Interviewer: The target is the cellobiose-specific IIA component of a PTS system from the Terrabacteria group, with this sequence: MIENEDMFEEENELIPVAMQIILHAGSGRTKAQEAIKHAKANDFEAAKQCLKEAKDNIVLAHKSQTTVIQNEAAGKSYEPCLLFTHAQDHLMTISSEVNLTRDLVDLFEIVMNK

The starting design is a 71-residue minibinder: GAEAKIQQVEQLADQAEREGSENEKYFRAMVRFLRQYRAESGLSDDEMENVADQKLEVAQSMKADEDAANQ

Predicted structure:
């Protein structure tokens, strides 16, 4: 995080936040994809562990922007940052994907265990 | 690998520069982040490729939104 702040101070203070959101959301997506692979292999213990890790990463992505939200509520004005807006959209899309993957794994488990 | 994905983001930055797009600064920042993160993170090439893929996907989405707005 500190290296990200040093790299981007000249451009927009929201850029490092956006980079962390995308990083953590992406990690969550990767874990959800791994969960599906485990479910297809009938390994639901591993699938559920991957889903827990996916959710933890989604939480970290949301936490990356918490200070921004709190500072705006306290009256701080941020310069517009298109990347930050797209990072938030990316996070919401991936969060929905992770939630759907959880439902899919649950359905697979029911079907395969009859 | 990771370098191929980083170069694709850089190509988007180069195109944004030629077009005068505000996105250039964001795509350049993405390339700087990816190269620094690769150097510091200790990730394997496959892991780093996944990180780069996520940035590339966001960059491509930003380009697509810009193209739609300019039609």
């Amino acid at each position: 995080m500190i290296e990200n702040e040093d790299m981007f101070e000249e451009e927009n203070e929201l850029i490092p936040v956006a980079m962390q959101i995308i990083l953590h959301a992406g990690s969550g997506r990767t874990k959800a994809q791994e969960a599906i692979k485990h479910a297809k292999a009938n390994d639901f213990e591993a699938a559920k562990q991957c889903l827990k890790e996916a959710k933890d990463n989604i939480v970290l992505a949301h936490k990356s922007q918490t200070t921004v939200i709190q500072n705006e509520a306290a009256g701080k004005s941020y310069e517009p940052c298109l990347l930050f807006t797209h990072a938030q959209d990316h996070l919401m899309t991936i969060s929905s994907e992770v939630n759907l993957t959880r439902d899919l794994v649950d359905l697979f488990e029911i079907v395969m265990n009859k | 690998g990771a370098e191929a994905k980083i170069q694709q983001v850089e190509q988007l930055a180069d195109q944004a520069e030629r077009e005068g797009s505000e996105n250039e600064k964001y795509f350049r920042a993405m390339v700087r982040f990816l190269r620094q993160y690769r150097a510091e993170s200790g990730l394997s090439d496959d892991e780093m490729e996944n990180v780069a893929d996520q940035k590339l996907e966001v960059a491509q989405s930003m380009k697509a939104d810009e193209d739609a707005a300019n039609q």

Where do they meet?

Designer: The binder's second and third helices cover a hydrophobic patch formed by target Ile15, Met19, Ile22, Leu23, Leu82 and Leu83. Target Glu11, Arg29, His86 and His90 supply polar partners. All the structures and binding effects here are computed predictions, not measurements.

Interviewer: How does the first trial, Gln54→Leu + Met62→Lys, fare?

Designer: In helix 3, Gln54 rests on target Gly26 and hydrogen-bonds to His90, while Met62 contacts target Leu82, Leu83 and His86. The pair brings a large predicted loss, with no reliable bound arrangement. A charge among leucines may be costly, as may losing the hydrogen bond, but the effects can't be separated.

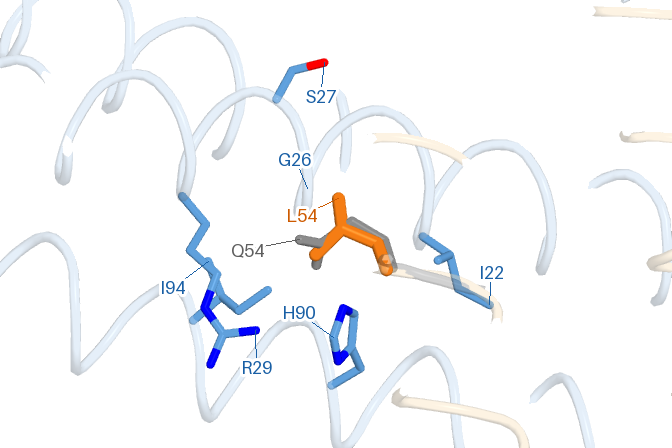
Gln54→Leu overlaid on the earlier pose, with the old side chain gray, the new one orange, and target residues including Gly26, Arg29 and His90 blue. In every panel, a dashed line is a polar contact in that particular model; only those that persist from model to model count as bonds in the text.

Interviewer: What about Asn23→Leu, in helix 2?

Designer: Asn23 only grazes target Leu82, and predicted binding is essentially unchanged. Leucine stays just as peripheral, although binder Tyr37 picks up target Ile2. The starting sequence remains the working design.

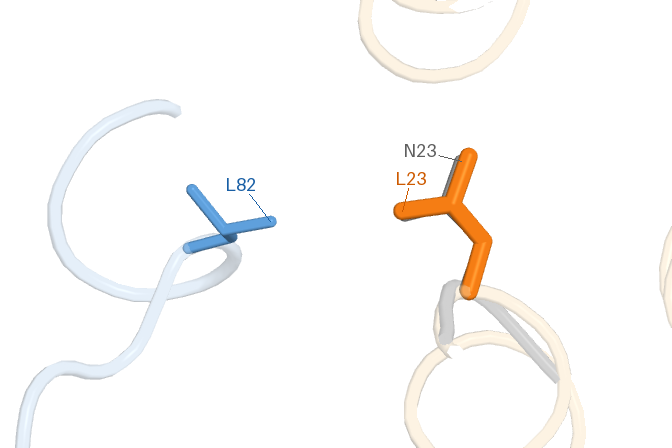
Asn23→Leu beside target Leu82.

Interviewer: And Met30→Ile?

Designer: Met30, in helix 2, lies against target Met19. The variant is a much poorer predicted binder and has no dependable placement. Isoleucine is also hydrophobic, but it branches near the backbone and probably can't follow methionine's flexible path.

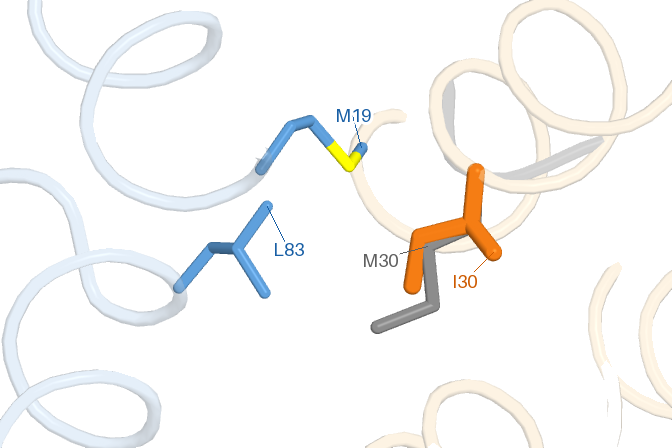
Met30→Ile overlaid on the earlier pose, with target Met19 and Leu83.

Interviewer: What happens with Met30→Phe + Gln54→Asn?

Designer: These replace the residues touching target Met19 and target Gly26 and His90, respectively. The predicted loss is large, and no convincing complex forms. A rigid ring may fit badly beside Met19, though this trial alone can't assign blame.

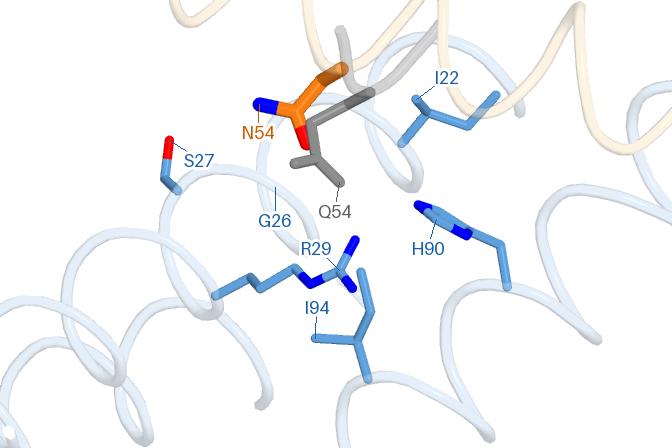
Gln54→Asn with target residues including Gly26, Arg29 and His90.

Interviewer: And Val9→Ile + Gln54→Asn?

Designer: Val9, in helix 1, has no lasting target contact, and Gln54 meets target Gly26 and His90. This is a much better predicted binder and becomes the working design. Asn54 keeps Gly26 and hydrogen-bonds to target Arg29 in place of His90, while binder Phe33 gains target Leu23. Either swap could contribute, but Phe30 now looks the likelier problem in the previous trial.

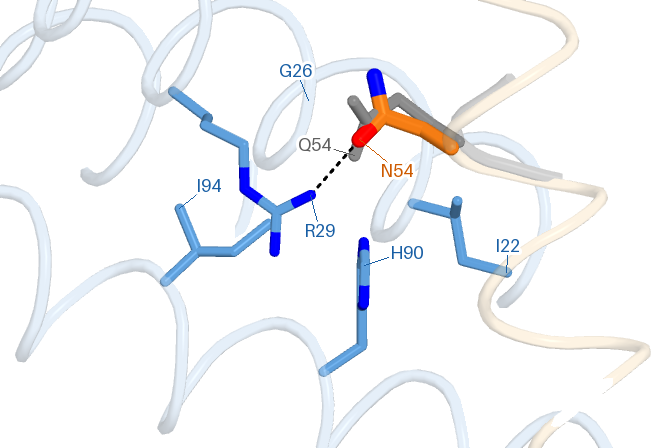
Gln54→Asn among target Ile22, Gly26, Arg29, His90 and Ile94.

Interviewer: What does Met62→Tyr do?

Designer: Met62 nestles against target Leu82, Leu83 and His86. Tyrosine causes a large predicted loss and leaves the docking uncertain. Its stiff, polar-tipped ring probably can't mould to that surface as methionine does.

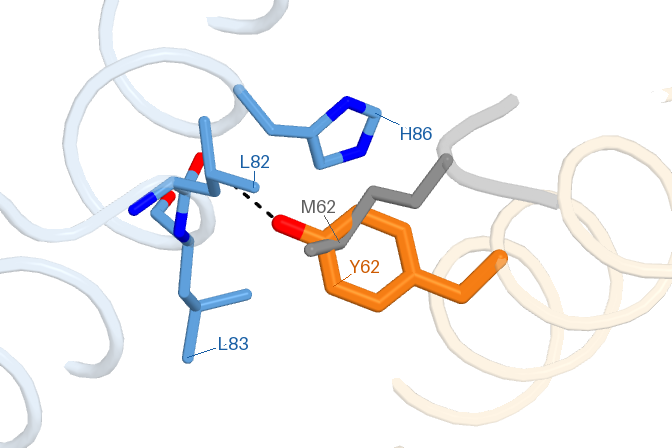
Met62→Tyr with target Leu82, Leu83 and His86.

Interviewer: How about Tyr26→Met?

Designer: From helix 2, Tyr26 touches target Ile15, Cys81, Leu82 and Leu83, and hydrogen-bonds to the Leu82 backbone. The result is a far poorer predicted binder without a clear binding mode. Methionine offers neither the broad ring nor the hydroxyl, so it likely gives up both packing and a polar anchor.

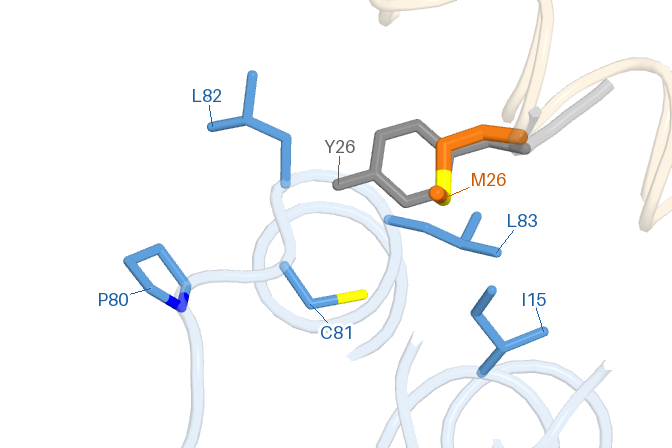
Tyr26→Met with target Ile15, Pro80, Cys81, Leu82 and Leu83.

Interviewer: What about Asn54→Gln, keeping Ile9?

Designer: Asn54 sits on target Gly26 and bonds to Arg29. Reverting it gives a large predicted loss, which shows that asparagine matters in its own right. Gln54 still touches Gly26 and bonds to both Arg29 and His90, but binder Phe33 loses target Leu23. An extra hydrogen bond is therefore no guarantee of improvement. Since glycine has no side chain, the shorter amide may let the helices settle together more comfortably.

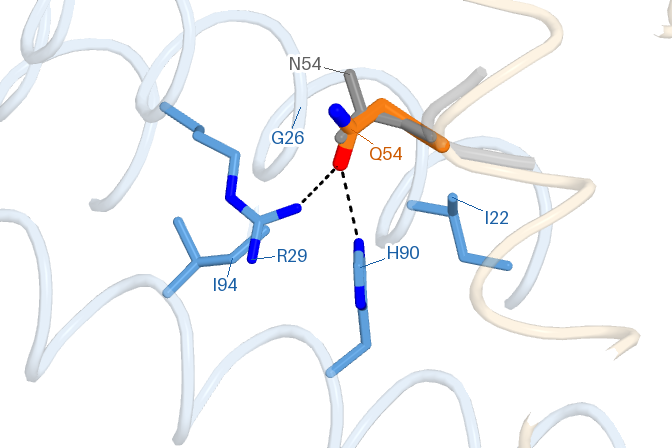
Asn54→Gln with target residues including Gly26, Arg29 and His90.

Interviewer: And Asn23→Tyr + Glu57→His?

Designer: Asn23 brushes target Leu82, and Glu57, in helix 3, forms a salt bridge with target Arg29. Together the swaps make a much poorer predicted binder whose position is unresolved. Losing the negative charge is a plausible cause, though the bulky tyrosine could also interfere.

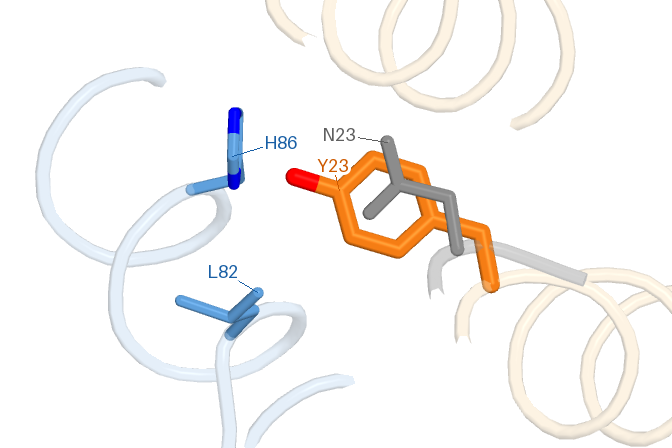
Asn23→Tyr near target Leu82 and His86.

Interviewer: What comes of Val51→Leu + Glu57→Asn?

Designer: Val51, in helix 3, contacts target Leu23, while Glu57 pairs with target Arg29. A large predicted loss follows, with no trustworthy complex. Both trials that remove the glutamate fare badly, which suggests the salt bridge matters, but neither isolates it.

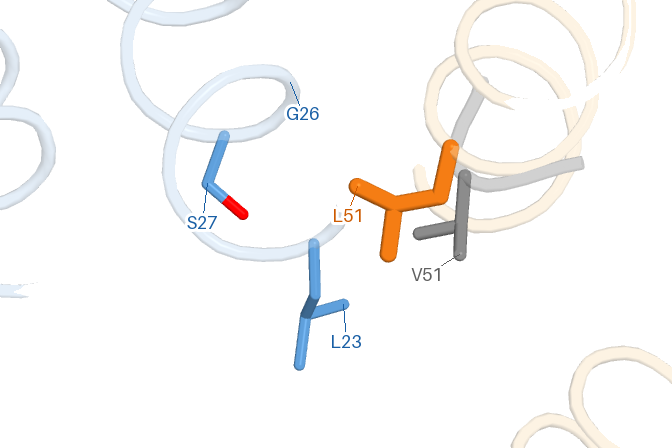
Val51→Leu with target Leu23, Gly26 and Ser27.

Interviewer: How does Ser61→Asp fare?

Designer: Ser61, in helix 3, lies just within reach of target His86. The swap is a predicted gain and joins the working design. Aspartate also only skims His86, and binder Phe33 loses target Leu23, so the contacts don't explain the result. A favorable electrostatic effect near the histidine is one possibility.

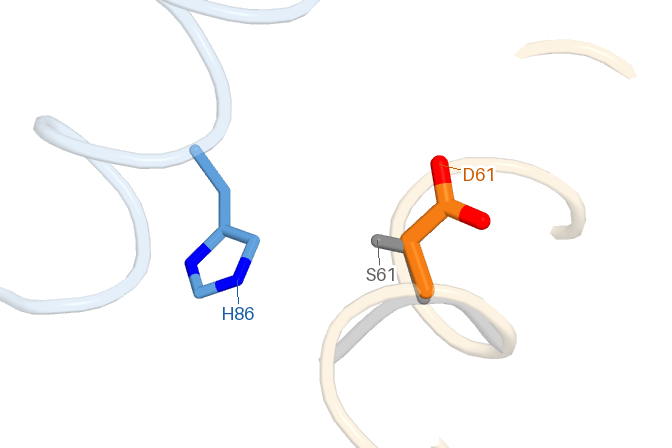
Ser61→Asp beside target His86.

Interviewer: And Val58→Met?

Designer: Val58, in helix 3, fits against target Ile22 and His90. With methionine, the design is a far poorer predicted binder and finds no settled placement. The space probably suits a compact side chain, and a longer one may push the helices apart.

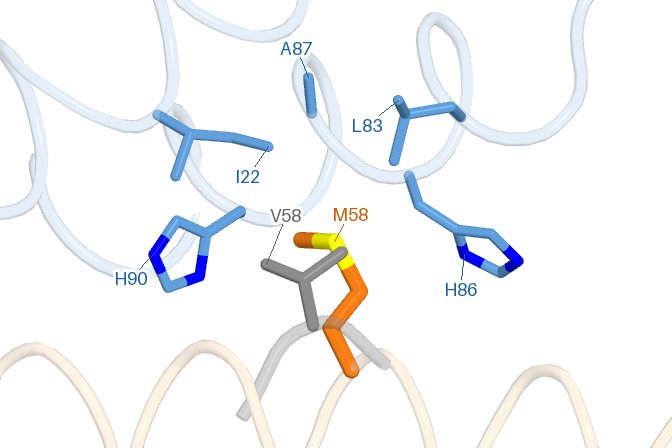
Val58→Met among target Ile22, Leu83, His86, Ala87 and His90.

Interviewer: What about Met62→Ser?

Designer: Met62 still covers target Leu82, Leu83 and His86. The predicted loss is large, and the bound geometry becomes uncertain. Serine is presumably too small and polar to cover them. Taken with lysine and tyrosine, that suggests a need for a long, flexible, nonpolar side chain.

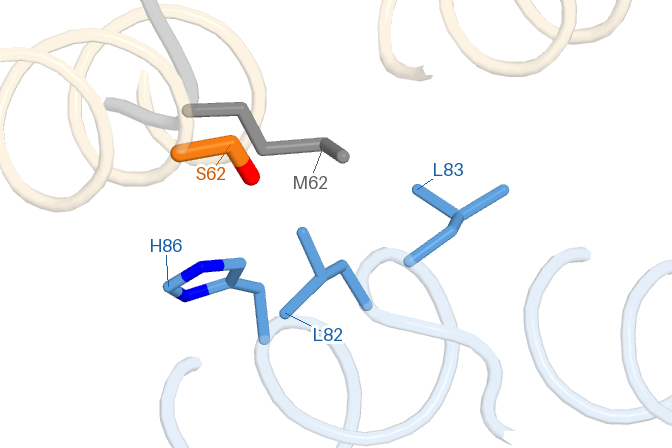
Met62→Ser with target Leu82, Leu83 and His86.

Interviewer: What happens with Glu40→Trp?

Designer: Glu40, in helix 2, makes only glancing contact with target Ile2. Tryptophan produces a large predicted loss, with no reliable arrangement to inspect. So faint a contact doesn't account for that, although the big ring might crowd the target's N-terminus.

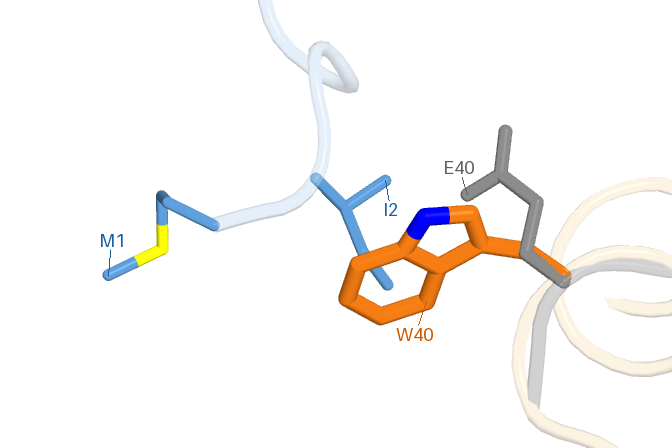
Glu40→Trp overlaid on the earlier pose, with target Met1 and Ile2.

Interviewer: And Lys55→Phe?

Designer: Lys55, in helix 3, lies along target Met19 and Ile22 and hydrogen-bonds to the Met19 backbone. The variant is a much better predicted binder and becomes the working design. Phe55 gives up the hydrogen bond, keeps both neighbors and adds target Leu23. The ring likely covers this hydrophobic patch more fully, without the cost of partly burying a charge.

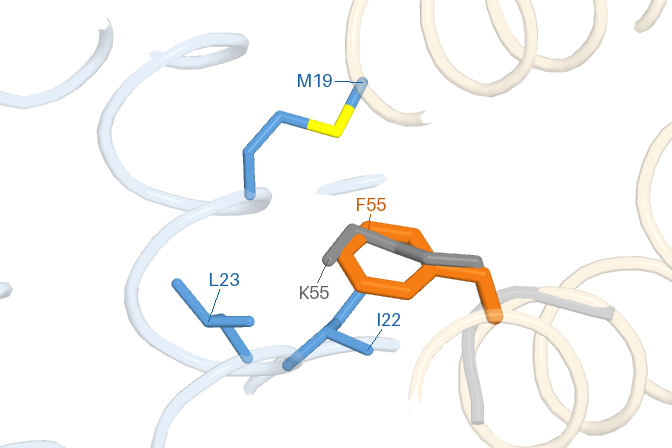
Lys55→Phe with target Met19, Ile22 and Leu23.

Interviewer: How about Phe33→Tyr?

Designer: Phe33, in helix 2, now touches target Phe8 and Met19. Predicted binding stays about level, so the working design keeps phenylalanine. Tyr33 retains Met19 but exchanges the Phe8 contact for a hydrogen bond to target Gln20, and those changes may roughly cancel.

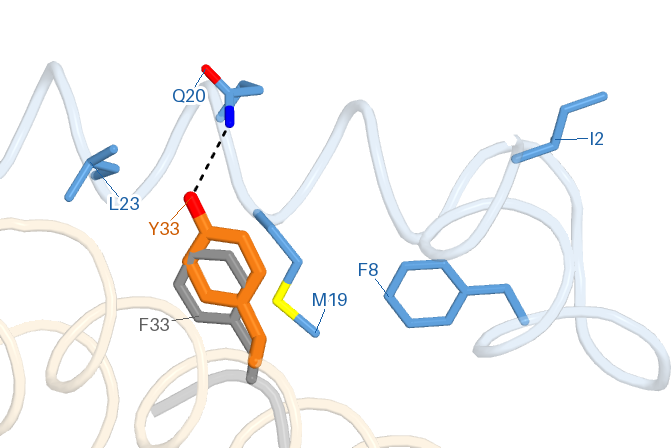
Phe33→Tyr with target residues including Phe8, Met19 and Gln20.

Interviewer: And Phe33→Leu + Val51→Ile?

Designer: Phe33 meets target Phe8 and Met19, and Val51 meets target Leu23. This pair gives a large predicted loss. Both new residues keep those partners, and binder Asn54 even adds a hydrogen bond to target His90, so the contacts offer no clear explanation. Leucine may fill less space than the ring, or isoleucine may crowd its neighbors.

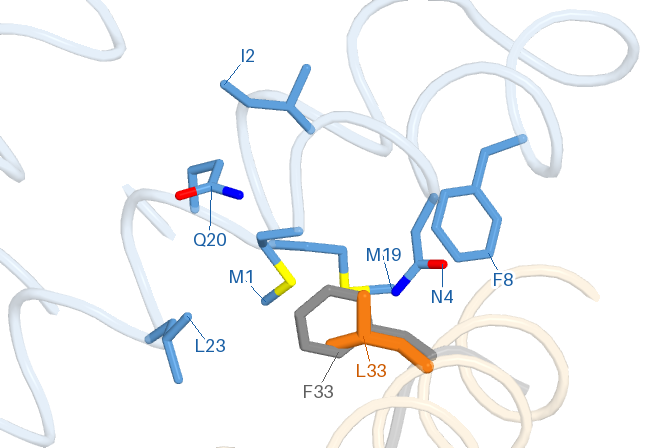
Phe33→Leu with target residues including Phe8, Met19 and Leu23.

Interviewer: Which design comes out best overall?

Designer: The one carrying Val9→Ile + Gln54→Asn + Lys55→Phe + Ser61→Asp. It is a far better predicted binder than the start, with a confidently modelled interface. Its sequence is: GAEAKIQQIEQLADQAEREGSENEKYFRAMVRFLRQYRAESGLSDDEMENVADNFLEVAQDMKADEDAANQ

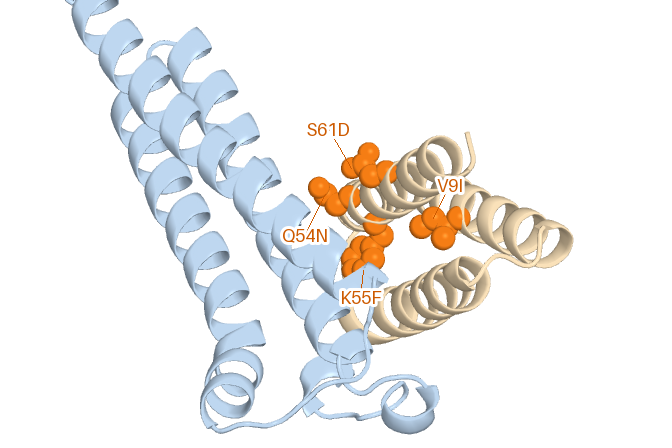
The final complex, with the target pale blue, the binder pale orange and side chains that differ from the start as orange spheres.

Interviewer: So what does this target want from a binder?

Designer: The predictions favor a closely fitted hydrophobic center. On binder helix 2, that means tyrosine at 26 for target Leu82 and its neighbors, methionine at 30 for Met19, and an aromatic ring at 33, with Tyr37 resting on target Leu23. On helix 3, they favor phenylalanine at 55 across target Met19, Ile22 and Leu23, compact valine at 58, and flexible methionine at 62. Valine also seems safest at 51, though its replacements come only in pairs of swaps.

Around that center, they favor short, polar Asn54 and probably acidic Glu57 facing target Arg29, with Asp61 near target His86. Binder Arg32 pairs with target Glu11, and Asp65 bonds to His86, but neither is varied here.

The predictions disfavor extra bulk at 40 or 58, the longer amide at 54, and the replacements tried for Tyr26, Met30 and Met62. Even one hydrophobic residue in place of another can bring a large predicted loss, so shape appears to count as much as chemistry.